# Editing an antibody Fv against an Aeromonas iron-molybdenum cofactor biosynthesis protein

The target was a dinitrogenase iron-molybdenum cofactor biosynthesis domain-containing protein from Aeromonas, possibly just one domain of it: MLIAIPVENDRFIPHVARAPIFWLQDASGKRLGYLDAPAGGCKGPLPGSLRQQGVTHLVVRRIGEQMLARMQAAGIDVVYAERGWQPGQPLPSASLTRSDSTRQPAAIVRIRGRS

The starting antibody Fv had these heavy (HC) and light (LC) variable domains: VH: EVQLVESGGGLIQPGGSLRLSCVVSGFTLSSYAMSWIRQAPGKGLEWVSVIFRRGFTEYADSVKGRFTISRDSSQNTLYLQMNSLRAEDTAVYYCARANQYLDAWGQGTLVTVSS VL: DIQMTQSPSPLSASVGDRVTITCQASQDINKLLNWYQQKPGKAPKLLIHDASKLAAGVPSRFSGSGSGTDFTFTISSLQPEDIATYYCQQYESIRWTFGGGTKVEIK

In silico complex, binder last:
Amino acid sequence: MLIAIPVENDRFIPHVARAPIFWLQDASGKRLGYLDAPAGGCKGPLPGSLRQQGVTHLVVRRIGEQMLARMQAAGIDVVYAERGWQPGQPLPSASLTRSDSTRQPAAIVRIRGRS
Amino acid sequence: EVQLVESGGGLIQPGGSLRLSCVVSGFTLSSYAMSWIRQAPGKGLEWVSVIFRRGFTEYADSVKGRFTISRDSSQNTLYLQMNSLRAEDTAVYYCARANQYLDAWGQGTLVTVSS
Amino acid sequence: DIQMTQSPSPLSASVGDRVTITCQASQDINKLLNWYQQKPGKAPKLLIHDASKLAAGVPSRFSGSGSGTDFTFTISSLQPEDIATYYCQQYESIRWTFGGGTKVEIK
């Protein structure tokens, strides 16, 4: 499991298309590296770049419908973070609930952060 | 064929300014992070600066505030503006293409800062 | 910044010898370490990325290993054309740093 988080100055950014850097970690929160974000916005090469890096999960606070569909087509599970969650924290494998999505190659999951 | 060609080096007095150029071919400049690395005569490699694909920049502490990395994708050219030059800035300056590792390097251009 | 310490420097060996160069990081960098070769008067060339992955076209006598803070680079049988200085470089931080280099000479 390789998890990407959009960051600026190592702090979580809510909007994927604006992040300069993606923090890479495992499920326990151990930092594994980074990926600088490719040029382009919500229609750019980001899903392919993340897949090529071996990313399996992307943590967001929100994501547009088009980008979400593109992430799912790339086989990347989108995980929603709540207020207070930051990179370096564990991704709880058992606490996530998919919202109304069905039949997807990647699950839509949510992380319950506490602030 | 991937090529990087640096130019703009020369002899300059302390306190002076120079702008280095790196003309690239065989790839799209904005599709890669780009970096400057320098090597003082008889010494090792020192990272100077990077510009990431979304335009985010970083600098070594030794040059921060004096040097500015930039690019012009329409001219396939990476720049390093060097101000307030010091004797310790004397080095061969390489430009390099990055994909998390420096996979293509130019030939270098010599900057000599001396009275 | 993450400091990278290389040893030995310099290193003398005979043709056919196994050569080992070490690189130590001042903190855990996982496997985010690259090795470069620089021949006299030339630009550096990537040999190994991500601690152990050979770059395209690099001879199989070159190898790398390690994780965390301790890394090794090996030439299994030194050839005359391997006279060069070898540098490690970490990229765990966006503020990249190089080791001091290891000059390899034929005795």

The site centered on a target strand running from Leu32 to Asp36, with its flanking loops and the nearby stretch from Val16 to Ile21. At the outset, CDR-H2 covered the Asp36 end, while CDR-L3 met target Arg31 and Tyr34. Residues are numbered sequentially along each chain, without an antibody numbering scheme.

All structures and binding effects here were computed, and none was measured. Each candidate was compared with the parent sequence, the best design up to that point.

## LC L32I

The first candidate, LC L32I, was predicted to bind much worse. In CDR-L1, LC Leu32 had only grazed target Leu32 and Gly33, and with isoleucine no reliable pose emerged. Branching closer to the backbone may fit poorly here, though such faint contacts hardly explain the loss.

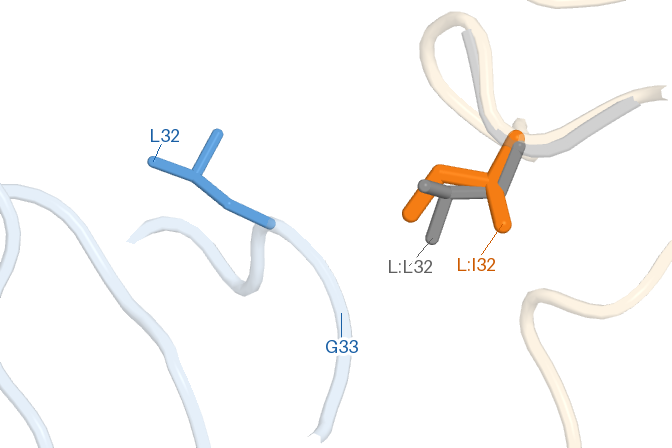
LC L32I overlaid on the parent pose near target Leu32 and Gly33, with the old side chain gray, the new one orange and target residues blue. Here and below, any dashes link polar atoms that lie close in one sampled model; only those that persist from model to model count as bonds in the text.

## HC A33H

With HC A33H, the modelled interaction got far weaker. HC Ala33 in CDR-H1 had sat just within reach of target Asp36. The histidine candidate could not be placed with confidence, perhaps because a ring needs more room than this spot offers.

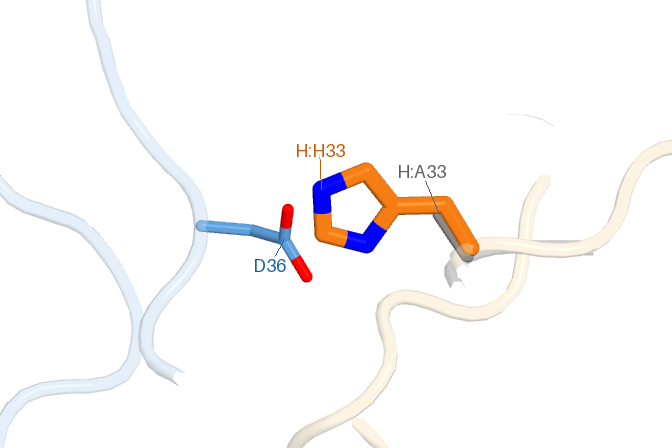
HC A33H overlaid on the parent pose beside target Asp36.

## LC E92V

LC E92V was predicted to bind better. In CDR-L3, LC Glu92 had formed a salt bridge with target Arg31, packed against it and hydrogen-bonded to it through the binder's backbone. Valine gave up the salt bridge but kept the rest, and HC Phe56 picked up contact with target Asn9. Exposed salt bridges often earn little because both charges must shed water, which may have applied here. This became the parent sequence.

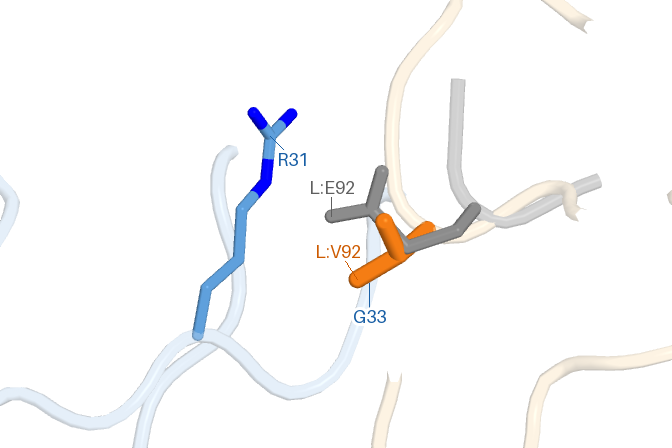
LC E92V with target Arg31 and Gly33.

## LC Y91R

Predicted binding fell sharply with LC Y91R. LC Tyr91 had only brushed target Tyr34, and the arginine version had no dependable pose. The tyrosine may support the shape of CDR-L3, but its target contacts do not account for the result.

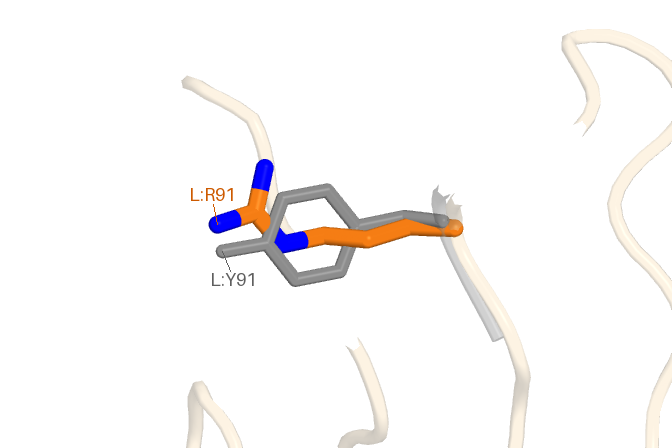
LC Y91R overlaid on the parent pose, with no target residue close enough to draw.

## LC V92R

LC V92R made the modelled interaction much weaker. Valine had rested against target Arg31 and held it with a backbone hydrogen bond, whereas arginine left the pose uncertain. Repulsion between two neighboring positive charges is a plausible cause.

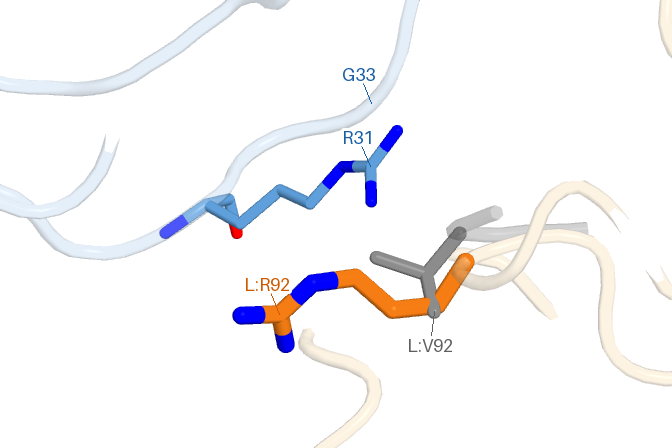
LC V92R overlaid on the parent pose near target Arg31 and Gly33.

## LC L32N

The candidate carrying LC L32N was predicted to bind better. Where leucine had made only glancing contact, asparagine hydrogen-bonded to the backbone of target Leu32. An exposed strand backbone offers polar partners that a small amide can use and neither leucine nor isoleucine can. The edit joined LC E92V in the parent sequence.

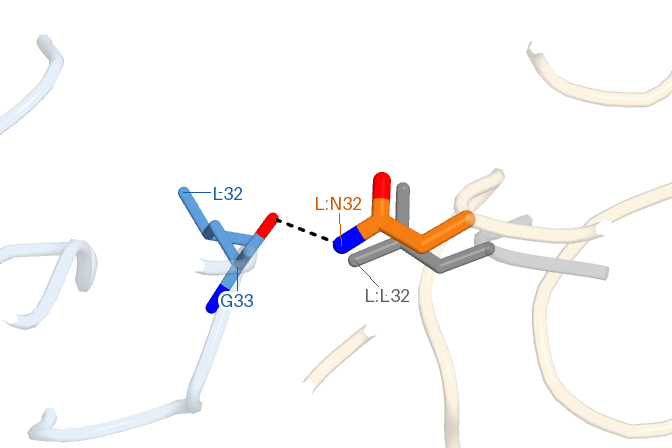
LC L32N with target Leu32 and Gly33.

## LC V92Q

LC V92Q left predicted binding about the same. Valine's packing and backbone hydrogen bond with target Arg31 gave way to a bond from glutamine to that residue's backbone. LC Asn30 also bonded to the Arg31 backbone, while LC Ile94 lost contact with target Ile21. The gains and losses may have cancelled, and valine stayed.

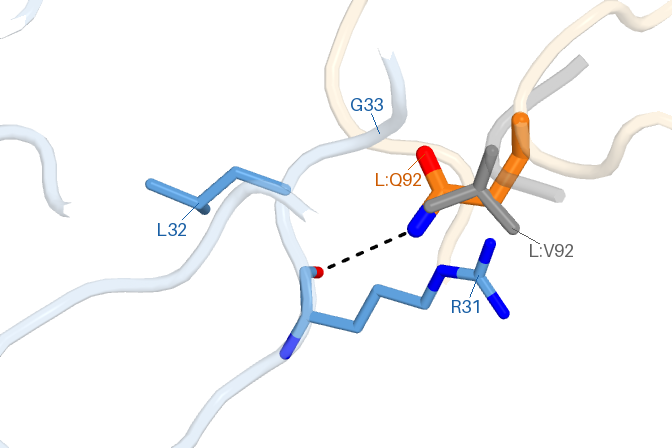
LC V92Q with target Arg31, Leu32 and Gly33.

## HC R53K

The modelled interaction became far weaker with HC R53K. In CDR-H2, HC Arg53 had gripped target Asp36 through a salt bridge and hydrogen bonds involving both backbones, and had also packed against Pro38. Lysine kept the charge but yielded no trustworthy pose. This suggests that arginine's flat guanidinium group, which donates hydrogen bonds in several directions, mattered beyond its charge.

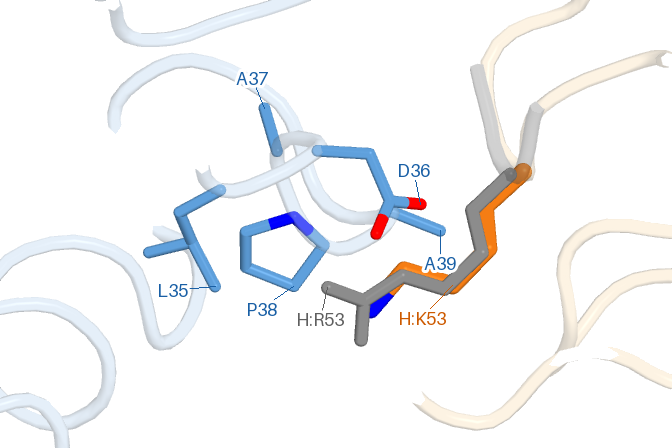
HC R53K overlaid on the parent pose along target Leu35 to Ala39.

## HC F52Y

HC F52Y was predicted to bind much worse. Both phenylalanine and tyrosine packed against target Ile21, Tyr34 and Asp36, but the binder's pose shifted. The added hydroxyl may have been hard to accommodate, although the unchanged partners leave the cause unclear.

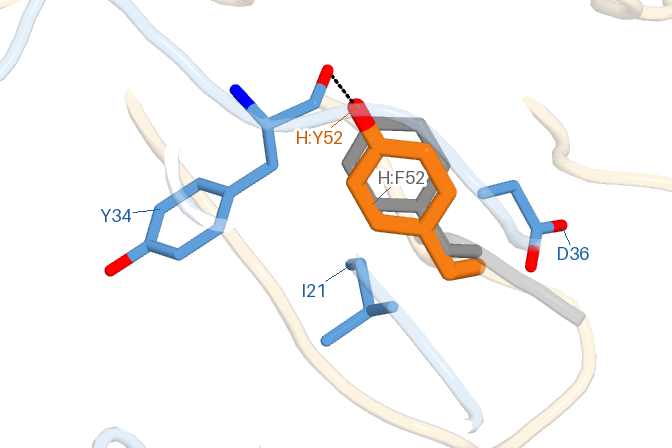
HC F52Y near target Ile21, Tyr34 and Asp36, with the old binder overlaid on the new pose.

## LC V92L

With LC V92L, the modelled interaction got stronger. Leucine lost valine's backbone hydrogen bond to target Arg31, but packed against both Arg31 and target Leu32. Its longer nonpolar side chain probably covered more of the surface formed by that leucine and the arginine's hydrocarbon stem. It replaced valine in the parent sequence.

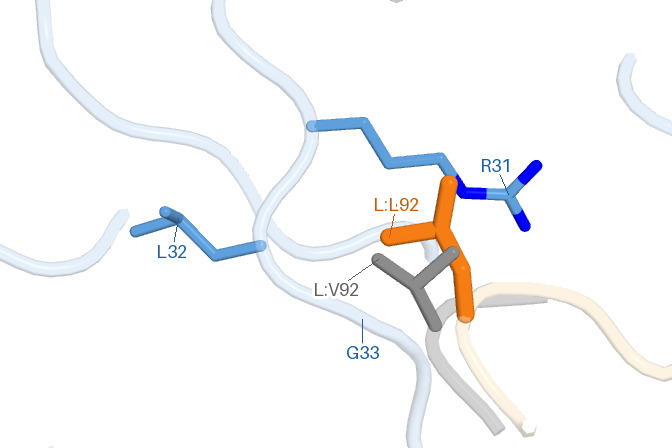
LC V92L with target Arg31, Leu32 and Gly33.

## HC R53P

A large drop in predicted binding followed HC R53P. Arginine had bonded to target Asp36 and leaned on Pro38, while the proline candidate found no convincing pose. Proline has neither a charge nor a backbone NH to offer, and it may also have distorted the loop.

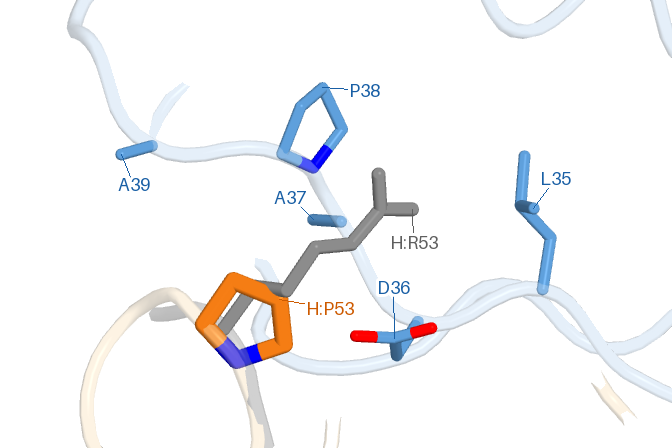
HC R53P overlaid on the parent pose along target Leu35 to Ala39.

## HC A98N

HC A98N made no appreciable difference to the modelled interaction. Neither alanine nor asparagine at this CDR-H3 position touched the target consistently, so the amide apparently had nothing to gain. The edit was not kept.

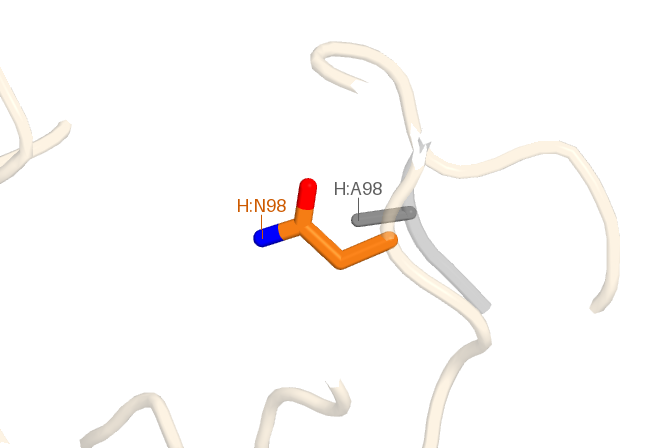
HC A98N, with no target residue close enough to draw.

## HC R54L

The HC R54L candidate was predicted to bind far worse. HC Arg54 had hydrogen-bonded to the backbones of target Ala17, Ala19, Pro38 and Gly40, and packed against Ala37. Leucine's side chain cannot make such bonds, and no reliable pose was found. The arginine probably served as an anchor between these stretches of target backbone.

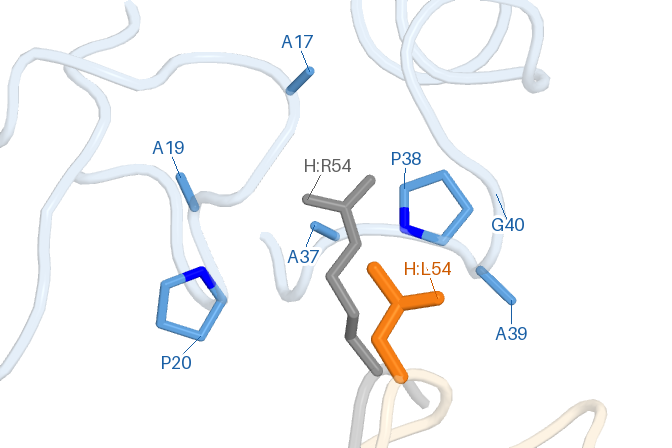
HC R54L overlaid on the parent pose among target Ala17, Ala19, Pro20 and Ala37 to Gly40.

## HC R53H

HC R53H greatly weakened the modelled interaction. In place of arginine's hold on target Asp36 and Pro38, histidine gave only an uncertain pose. Shorter and mostly neutral, it likely could not reproduce the reach and bonding pattern that lysine and proline also lacked.

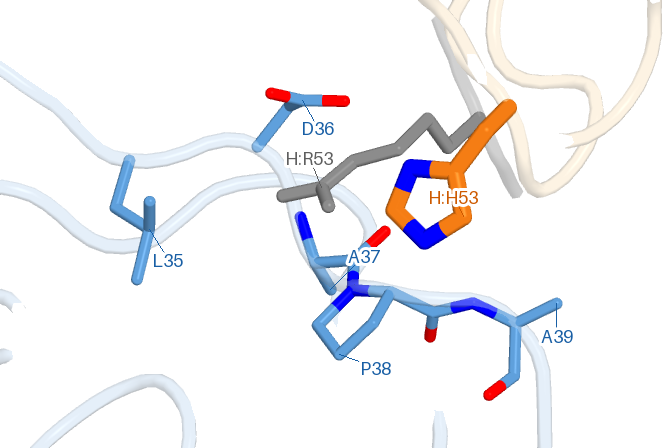
HC R53H overlaid on the parent pose along target Leu35 to Ala39.

## LC S93Y

LC S93Y was predicted to bind much worse. LC Ser93 had lightly touched target Arg31 and Tyr34, and the tyrosine version could not be confidently placed. A large ring may have crowded the space between them.

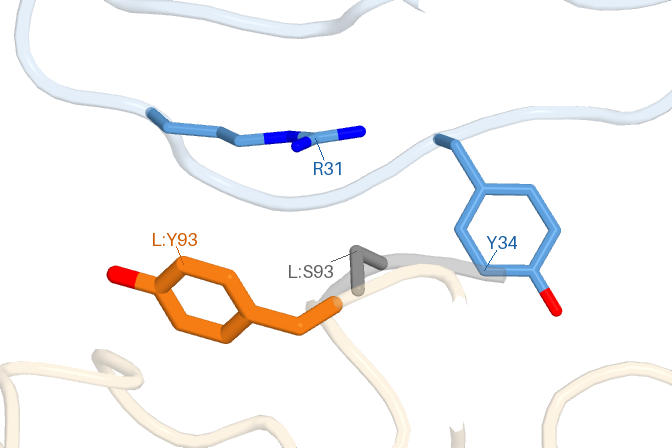
LC S93Y overlaid on the parent pose near target Arg31 and Tyr34.

## The resulting design

The best design carried LC L32N + E92L, the latter reached by way of valine: VH: EVQLVESGGGLIQPGGSLRLSCVVSGFTLSSYAMSWIRQAPGKGLEWVSVIFRRGFTEYADSVKGRFTISRDSSQNTLYLQMNSLRAEDTAVYYCARANQYLDAWGQGTLVTVSS VL: DIQMTQSPSPLSASVGDRVTITCQASQDINKNLNWYQQKPGKAPKLLIHDASKLAAGVPSRFSGSGSGTDFTFTISSLQPEDIATYYCQQYLSIRWTFGGGTKVEIK

It was predicted to bind far better than the starting Fv, with moderate confidence in the modelled interface.

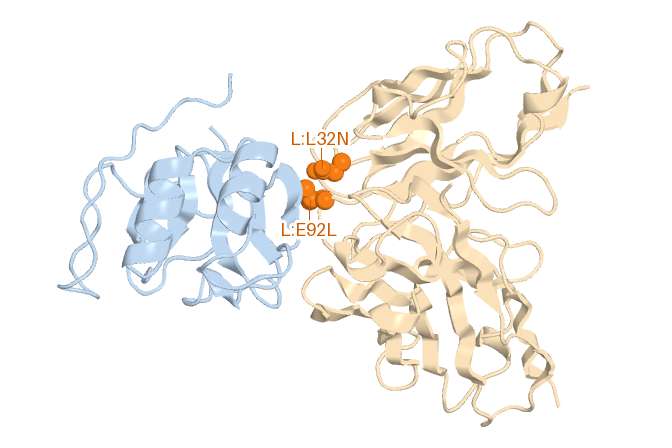
The whole final complex, with the target pale blue, the binder pale orange and side chains that differ from the start as orange spheres.

## What this target wants

The predictions favor an intact CDR-H2: HC Phe52 against target Ile21 and Tyr34, HC Arg53 on target Asp36, and HC Arg54 bonding to the surrounding target backbone. Even conservative swaps at HC 52 and 53 were costly.

On the light chain, they favor a small amide at LC 32 to meet the target's strand backbone. At LC 92 they favor an uncharged side chain, with leucine the best of those tried, lying across target Arg31 and Leu32.

Other contacts in the final model went untested by edits. LC Ile94, LC Trp96 and HC Gln100 surrounded target Tyr34, HC Phe56 rested on target Pro20, LC Asn30 packed against target Leu32, and LC Asp28 paired with target Lys30.

The predictions argue against arginine at LC 91 or 92, isoleucine at LC 32, and bulky rings at HC 33 or LC 93. A residue that only grazes this target is not necessarily free to change.